Mutating an antibody Fv against an arthropod PNT domain

The antibody covers a largely helical surface on an arthropod PNT domain-containing protein, where hydrophobic patches lie beside charged and polar side chains.

Target: MPAQVPPLTPGTNKKMTEALKASFASWEKEQIKLNIVKDPREWNETAVEHWLSWAIREFSLEGVKLQQFCMRGKDICAMGKEAFLARAPPFMGDILWEHLEILQKGVEYTDCYPP

Starting Fv: VH: QVQLQQSDAELVKPGASVKISCKASGYDFLLHGVHWVKQKPEQGLEWIGYIFPFFDYTKYNEKFKGKATLTADKSSSTAYMQLNSLTSEDSAVYFCKMGVEGYWGQGTTLTVSS VL: DIVMTQSQKFMSTSLGNRVSVTCKASQNLYYVLAWFQQKPGQSPKTLIYSVPLRASGVPDRFTGSGSGTDFTLTINNVQSEDLAEYFCQQDLSFPTTFGGGTKLEIK

Modelled complex:
Amino acid sequence: MPAQVPPLTPGTNKKMTEALKASFASWEKEQIKLNIVKDPREWNETAVEHWLSWAIREFSLEGVKLQQFCMRGKDICAMGKEAFLARAPPFMGDILWEHLEILQKGVEYTDCYPP
Amino acid sequence: QVQLQQSDAELVKPGASVKISCKASGYDFLLHGVHWVKQKPEQGLEWIGYIFPFFDYTKYNEKFKGKATLTADKSSSTAYMQLNSLTSEDSAVYFCKMGVEGYWGQGTTLTVSS
Amino acid sequence: DIVMTQSQKFMSTSLGNRVSVTCKASQNLYYVLAWFQQKPGQSPKTLIYSVPLRASGVPDRFTGSGSGTDFTLTINNVQSEDLAEYFCQQDLSFPTTFGGGTKLEIK
């Protein structure tokens, strides 16, 4: 039987979010080395390319086409989840979107919440 | 730290099967693909395929479909590659690898001998 | 499949010199190009995991440059432990593919 990717559910997204937090250190290291700002809404096209390149390698994402994301970080962040997921294969796009949301919330929470 | 520990070298006869393991530690095994790479002396490196453990999703190089089967045990953070119907052409060193910085296992030497 | 070409199979140099290993891709890789070092009898070691980023613990004398289809690994101030084979790899598209390798000798 060929392998089949399970359908996304709210529970699947939650587990994915928790696992992605463990990978933050890896992106943070690359971000610092490349002098990329933390807030993805401030990324230029080159920073977006580096982020996608990192994610493709880190999670071995199949079918993500960088040419579909030749835009600024603010444009990616503003397009909304449904439009974002339409640009990537199922599950692969969900991983990217979850990480993107975590990065945006991390900026907001770090500034507002004491540790 | 990321560590990929592979099983010991194997000496097997033609026609047999072998299962090579790759135990991962120091990272979240579920959301990182484990890649398998074959290296024969003087023939360079060939990608066999990968497994994404969270979804049990596999992708194979067409050259290795039917030869290799990739699986993962999520509870032990261990990836496996089974090689079937072994011939002398399968004698090689096999590596697992993962991650942004491309961490590699130490390699498993397979010798298929009559 | 994306073809990775390392046109120089062998290179010789002297201690302290600068050497450049080249890699050409058949398609645009953006920055998704890695460089590995493999010493005899050992597993590959990642030097550059995405141009220009060095892996942890890799000395600054190793630098990766290029983008698109033409990439270079530069080794400055070559040391005796740099005796190895060097491979490039694209990890943008499946099947991921490797260059044929460049063996570096130190006179």
């Amino acid at each position: 039987m060929p392998a089949q990717v399970p359908p996304l559910t709210p529970g699947t997204n939650k587990k994915m979010t928790e696992a992605l937090k463990a990978s933050f250190a890896s992106w943070e290291k690359e971000q610092i080395k490349l002098n990329i700002v933390k807030d993805p809404r401030e990324w230029n096209e080159t920073a977006v390319e580096h982020w996608l390149s990192w994610a493709i390698r880190e999670f071995s994402l199949e079918g993500v086409k960088l040419q579909q994301f030749c835009m600024r970080g603010k444009d990616i962040c503003a397009m909304g989840k449904e439009a974002f997921l339409a640009r990537a294969p199922p599950f692969m796009g969900d991983i990217l979107w979850e990480h993107l949301e975590i990065l945006q919330k991390g900026v907001e929470y770090t500034d507002c919440y004491p540790p | 730290q990321v560590q990929l520990q592979q099983s010991d070298a194997e000496l097997v006869k033609p026609g047999a099967s072998v299962k090579i393991s790759c135990k991962a530690s120091g990272y979240d095994f579920l959301l990182h693909g484990v890649h398998w790479v074959k290296q024969k002396p003087e023939q360079g490196l060939e990608w066999i395929g990968y497994i994404f453990p969270f979804f049990d999703y596999t992708k194979y190089n067409e050259k290795f479909k039917g030869k290799a089967t990739l699986t993962a045990d999520k509870s032990s953070s261990t990836a496996y590659m089974q090689l079937n119907s072994l011939t002398s052409e399968d004698s090689a060193v096999y590596f697992c690898k993962m991650g942004v910085e491309g961490y590699w296992g130490q390699g498993t030497t397979l010798t298929v001998s009559s | 499949d994306i073809v990775m070409t390392q046109s120089q199979k062998f290179m010789s140099t002297s201690l302290g010199n600068r050497v450049s290993v080249t890699c050409k891709a058949s398609q645009n890789l953006y920055y998704v190009l890695a460089w590995f070092q493999q010493k005899p009898g050992q597993s590959p070691k990642t030097l550059i995991y995405s141009v220009p980023l060095r892996a942890s613990g890799v000395p600054d004398r190793f630098t990766g440059s290029g983008s698109g289809t033409d990439f270079t690994l530069t080794i400055n101030n070559v040391q005796s432990e740099d005796l190895a084979e060097y491979f490039c790899q694209q990890d943008l598209s499946f099947p991921t593919t490797f260059g044929g390798g460049t063996k570096l000798e130190i006179k």

All structures here are computed, and so are the effects on binding drawn from them; nothing is measured. Antibody residues carry VH or VL and are numbered sequentially along each chain, while unlabelled residues belong to the target. Each design is built on the running best, initially the starting Fv, and compared with it.

1. The first design puts asparagine in place of VH Asp28, which rests on Ala19, and isoleucine in place of VH Leu31, which lies against Met16, Ala19, Leu20 and Phe59. The pair is predicted to be damaging and is dropped. The complex cannot be modelled with confidence, so there are no contacts to explain the loss.

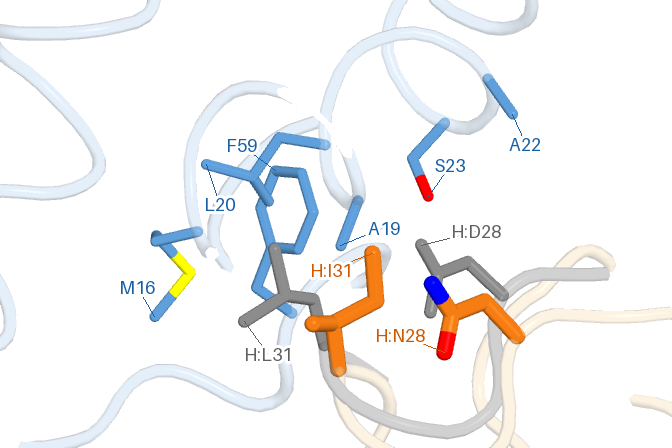
VH Leu31Ile and Asp28Asn near Met16, Ala19, Leu20 and Phe59, with old side chains gray, new ones orange and target residues blue. The close-ups each come from a single predicted structure, whose polar contacts are dashed; the discussion ignores those that don't recur across predictions.

2. Isoleucine goes in place of VH Phe55, which touches Val5 and Phe91, and glutamine in place of VL Ser50, which hydrogen-bonds to Arg57. The predicted effect is damaging, and the starting Fv stays. No reliable binding arrangement emerges, and either mutation could be responsible.

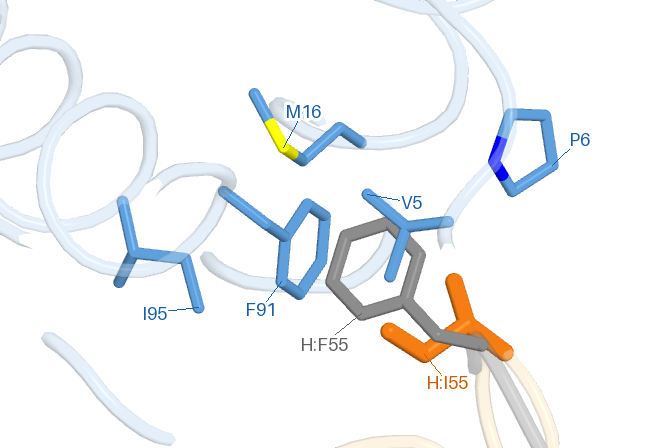
VH Phe55Ile with Val5, Pro6, Met16, Phe91 and Ile95.

3. Isoleucine in place of VH Leu31, on the hydrophobic patch around Met16, now comes with serine in place of VL Pro52, which grazes Leu34. This design is predicted to be highly advantageous and becomes the running best. The isoleucine keeps only Met16 and Ala19, and the serine still hardly reaches Leu34. Elsewhere, VL Tyr31 gains a backbone hydrogen bond to Ser53 and VL Tyr49 bonds to Lys33, while VH Phe52 loses some packing. Removing the rigid proline may let the light chain settle better, although neither mutation is tested alone.

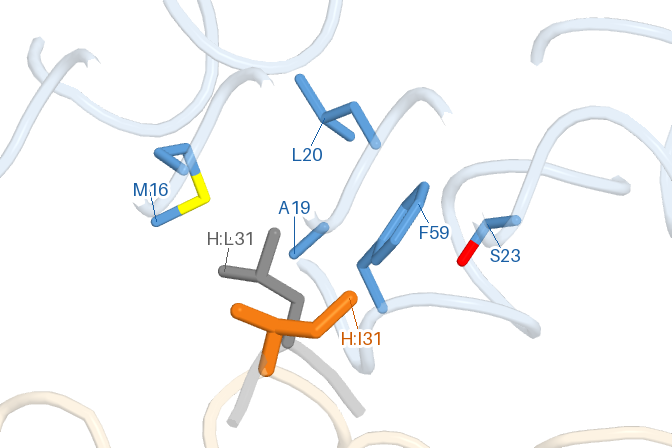
VH Leu31Ile with Met16, Ala19, Leu20, Ser23 and Phe59.

4. Serine is put in place of VH Asp28 and alanine in place of VH Val100; the old residues only brush Ala19 and Glu58, respectively. The combination is predicted to be advantageous, and both are carried forward. VH Ala100 sits against Arg57 and Glu58 and hydrogen-bonds to them through its backbone, while VH Tyr27 gains a bond to Glu58. The smaller side chain probably lets CDR-H3 approach the helix more closely. The serine makes little contact, but its share cannot be separated.

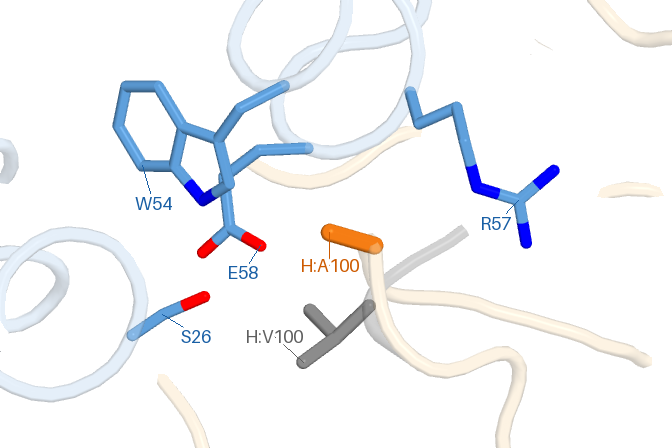
VH Val100Ala with Ser26, Trp54, Arg57 and Glu58.

5. This design has alanine in place of VL Val32, which packs against Ser53 and Arg57; threonine in place of VL Ser56, which bonds to Lys29; and phenylalanine in place of VL Asp91, which skims Ile56 and Arg57. Together they are predicted to be severely damaging, and none is kept. The threonine preserves its bond and the phenylalanine reaches Arg57, but the alanine scarcely meets Ser53. Lost valine packing and the removal of a negative charge near Arg57 are both plausible causes.

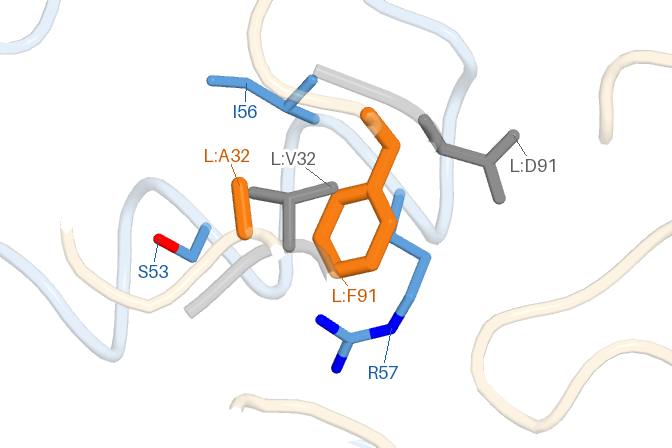
VL Val32Ala and Asp91Phe with Ser53, Ile56 and Arg57.

6. The only mutation is arginine in place of VH His32, which hydrogen-bonds to Ser23 and Glu58. It is predicted to be advantageous and joins the running best. Arginine retains the Ser23 bond, reaches the backbone of Ala19 and forms a salt bridge with Glu58. Histidine is mostly uncharged at neutral pH, so a full positive charge beside the glutamate is the likely benefit.

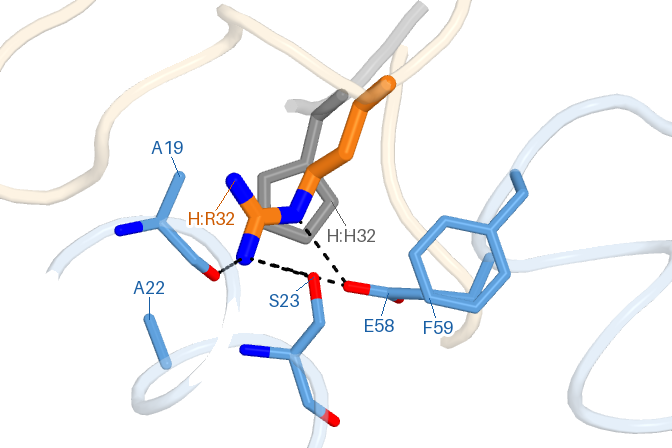
VH His32Arg with Ala19, Ala22, Ser23, Glu58 and Phe59.

7. Aspartate returns in place of VH Ser28, which rests on Ala19. Phenylalanine goes in place of VH Ile31, which by now touches Met16, Ala19, Leu20 and Phe59. The prediction is that the pair is damaging, so it is set aside. The ring reaches only Met16 and Ala19, VH Leu30 loses Lys15 and Met16, and VH Tyr27 loses its bond to Glu58. An aromatic group may be too bulky for this patch, though the aspartate could also contribute.

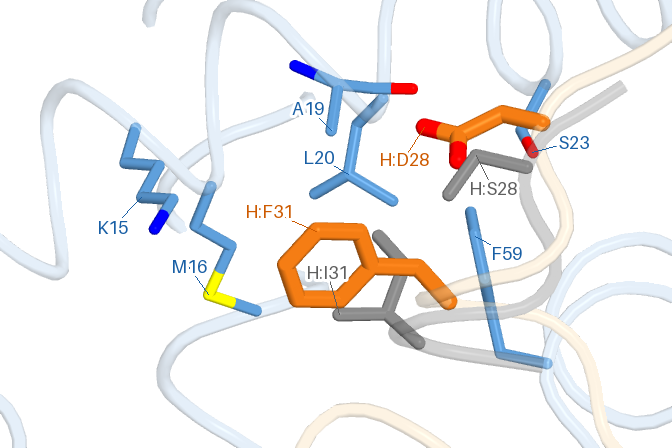
VH Ile31Phe and Ser28Asp with Lys15, Met16, Ala19, Leu20 and Phe59.

8. Proline in place of VL Val32 is combined with isoleucine in place of VL Leu53. The valine lies on Ser53 and Arg57, the leucine on Glu30, Lys33 and Leu34. A severely damaging effect is predicted, and the running best stands. Proline makes no lasting contact, and isoleucine keeps only Leu34. Besides giving up the valine's packing, proline restricts the backbone and may distort CDR-L1.

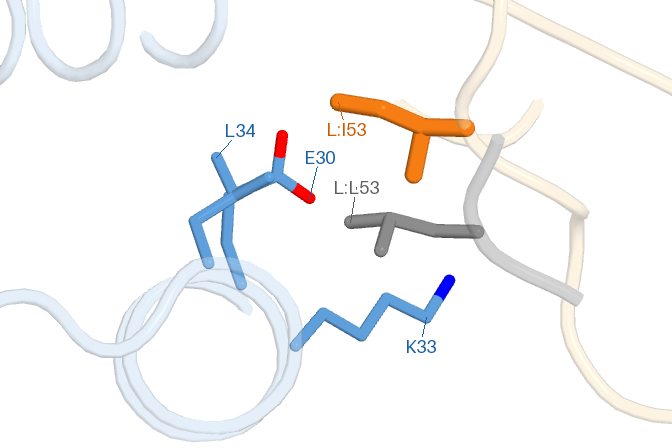
VL Leu53Ile with Glu30, Lys33 and Leu34.

9. Valine is placed at VH Tyr27, which touches Ala22 and bonds to Glu58, and tyrosine at VH Gly99, which makes glancing contact with Arg57 and Glu58. The design is predicted to be damaging and goes no further. Valine falls short of the target, the new tyrosine only brushes Arg57, and VH Arg32 loses its packing against Glu58. The lost hydrogen bond may matter, as may crowding where glycine left room.

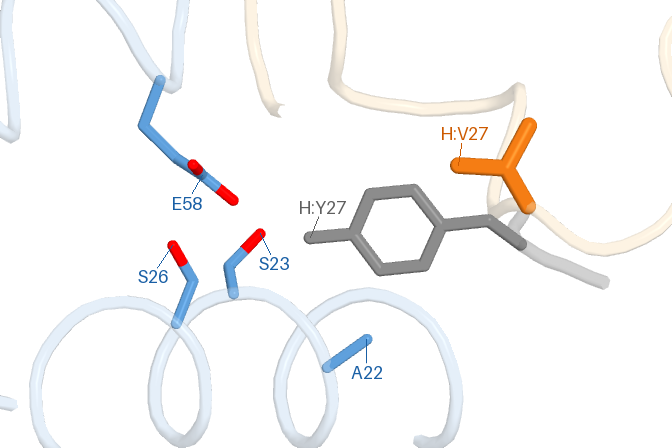
VH Tyr27Val with Ala22, Ser23, Ser26 and Glu58.

10. Here glutamate stands in place of VH Tyr27, the partner of Ala22 and Glu58, and isoleucine again in place of VL Leu53, beside Glu30, Lys33 and Leu34. These mutations are predicted to be tolerated, with no clear gain, and are not adopted. Glutamate keeps Ala22 but not the Glu58 bond, and isoleucine preserves the leucine's contacts. The tyrosine's bond thus appears dispensable, and suspicion shifts toward VL Pro32 in design 8 and VH Tyr99 in design 9.

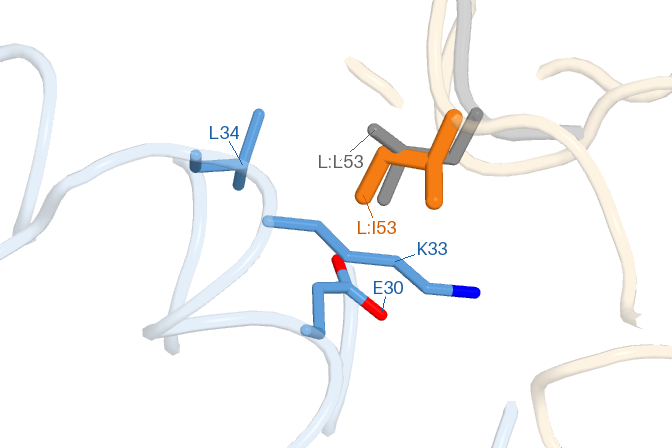
VL Leu53Ile alongside Glu30, Lys33 and Leu34.

11. Histidine goes in place of VH Lys59, aspartate in place of VH Gly99, and glutamine in place of VH Ala100. The lysine grazes Glu62, the glycine just reaches Arg57 and Glu58, and the alanine packs and bonds against that same pair. The set is predicted to be severely damaging and is discarded. With no trustworthy model of the complex, the cause is uncertain, but larger residues would plausibly obstruct the close approach of CDR-H3.

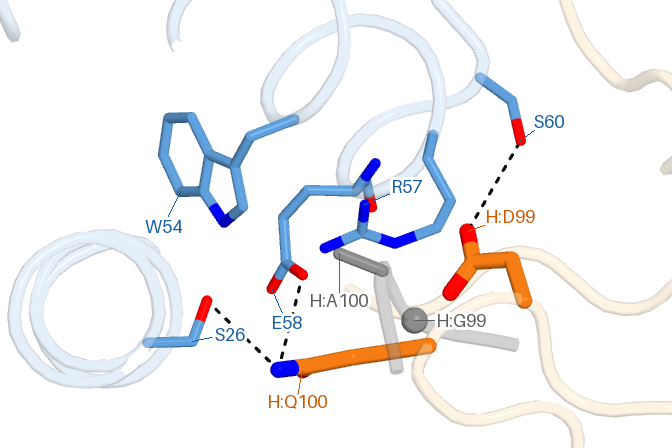
VH Ala100Gln and Gly99Asp with Ser26, Trp54, Arg57, Glu58 and Ser60.

12. Leucine in place of VH Phe55, which touches Pro2, Val5, Pro6 and Phe91, accompanies phenylalanine in place of VL Leu33 and serine in place of VL Thr96. Neither light-chain position is in steady contact with the target. The predicted result is advantageous, and all three enter the running best. Leucine retains only Phe91, and the new VL residues remain off the interface. However, VH Phe52 gains Phe91, VH Tyr57 packs against Glu62, and VL Tyr31 against Ser53. The mutated residues' own contacts do not explain the gain, which may come from small shifts in the loops.

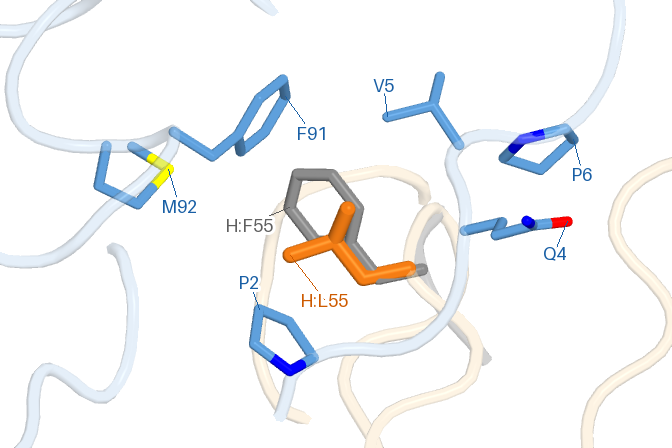
VH Phe55Leu with Pro2, Gln4, Val5, Pro6, Phe91 and Met92.

13. Phenylalanine is tried in place of VH Arg32, which bonds to Ser23 and forms the salt bridge with Glu58. This mutation is predicted to be damaging, so arginine stays. The ring still lies against Glu58 but can make neither polar interaction, suggesting that filling the space is not enough.

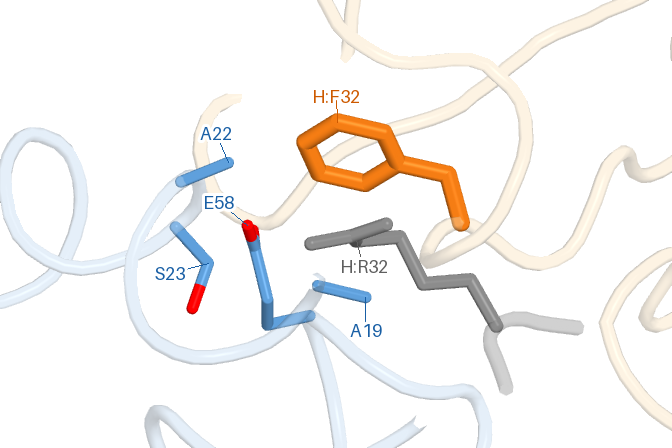
VH Arg32Phe with Ala19, Ala22, Ser23 and Glu58.

14. Lysine is tried in place of the same VH Arg32, between Ser23 and Glu58. It is predicted to be tolerated, about level with arginine, which is retained. Lysine reproduces both the hydrogen bond and the salt bridge. Taken with histidine and phenylalanine, this points to a preference for a long, positively charged hydrogen-bond donor.

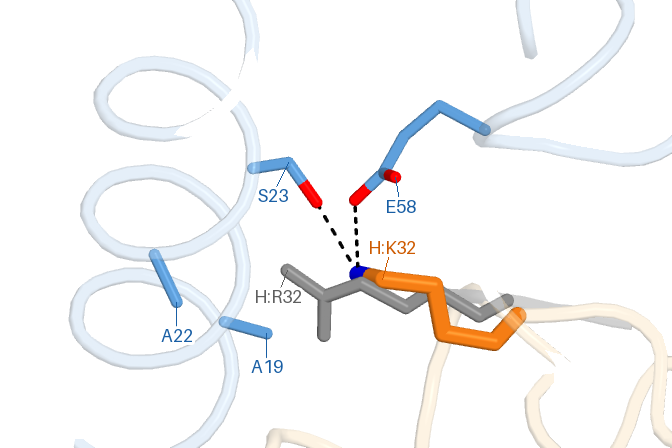
VH Arg32Lys with Ala19, Ala22, Ser23 and Glu58.

15. This design puts leucine in place of VH Asp56, which has no stable target contact, and threonine in place of VH Tyr57, which packs against Glu62 and bonds to it. The pair is predicted to be tolerated, and the running best is unchanged. Neither new residue engages the target, and VH Tyr50 loses its bond to the Ser60 backbone. These contacts may contribute little, perhaps because water can readily satisfy such polar groups.

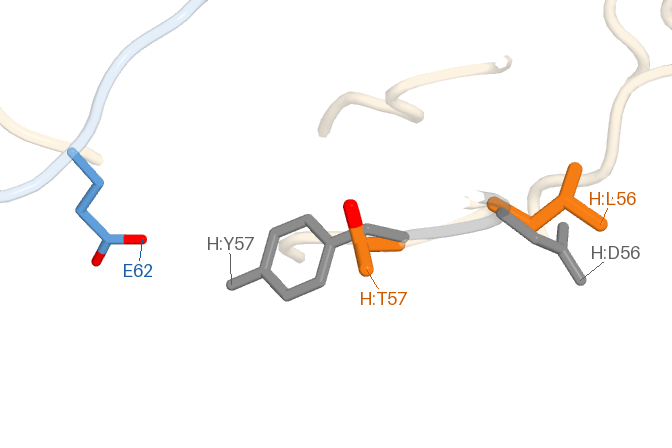
VH Tyr57Thr and Asp56Leu with Glu62.

16. Tyrosine goes in place of VH Arg32, the partner of Ser23 and Glu58; valine in place of VH Phe52, which touches Phe91 and Met92; and tyrosine in place of VL Val32, which sits on Ser53, Ile56 and Arg57. The combination is predicted to be severely damaging and is rejected. It yields no dependable complex to inspect. Loss of the positive charge, reduced hydrophobic packing and crowding at VL position 32 could each play a part.

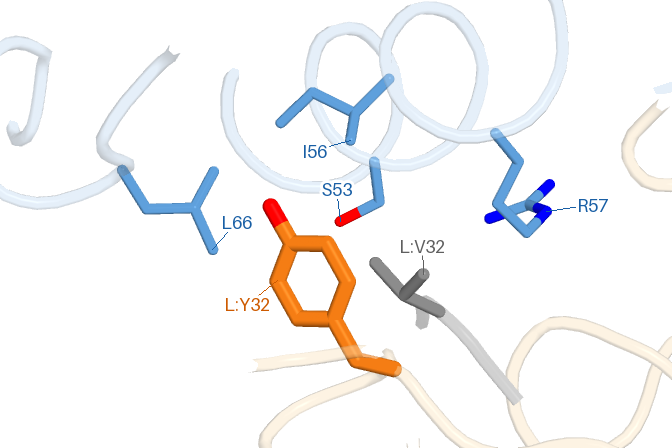
VL Val32Tyr with Ser53, Ile56, Arg57 and Leu66.

The best overall is design 12, which has a confidently modelled interface and is predicted to bind far better than the starting Fv. It carries VH Ser28, Ile31, Arg32, Leu55 and Ala100, with VL Phe33, Ser52 and Ser96.

Final Fv: VH: QVQLQQSDAELVKPGASVKISCKASGYSFLIRGVHWVKQKPEQGLEWIGYIFPFLDYTKYNEKFKGKATLTADKSSSTAYMQLNSLTSEDSAVYFCKMGAEGYWGQGTTLTVSS VL: DIVMTQSQKFMSTSLGNRVSVTCKASQNLYYVFAWFQQKPGQSPKTLIYSVSLRASGVPDRFTGSGSGTDFTLTINNVQSEDLAEYFCQQDLSFPSTFGGGTKLEIK

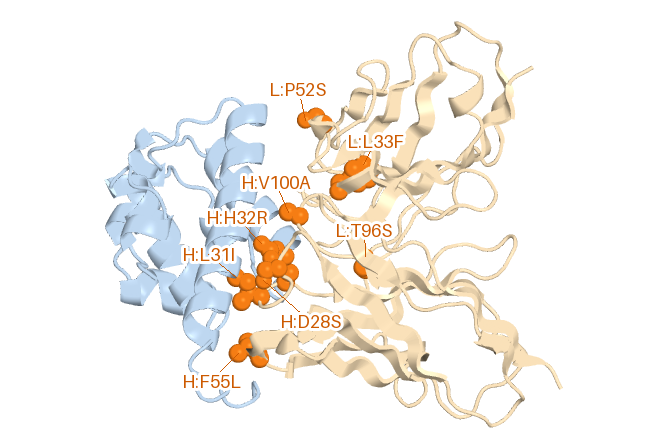
The whole final complex, with the target pale blue, the Fv pale orange and side chains that differ from the start as orange spheres.

The predictions favor a binder built around Arg57 and Glu58. The clearest preference, supported by single mutations, is arginine or lysine at VH 32 to pair with Glu58 and bond to Ser23. The remaining evidence comes from combined mutations. It favors small residues at VH 99 and 100, which bring the backbone close to the helix, and valine at VL 32 against Ser53, Ile56 and Arg57. An aliphatic residue at VH 31 suits the patch of Met16, Ala19, Leu20 and Phe59, while hydrophobic residues at VH 52, 54 and 55 cover Phe91. Serine at VH 28 and VL 52 accompanies predicted gains, and VH 27, 56 and 57 and VL 53 accept some variation.

The predictions argue against aromatic residues at VH 31 or 32, larger side chains at VH 99 or 100, and alanine, proline or tyrosine at VL 32.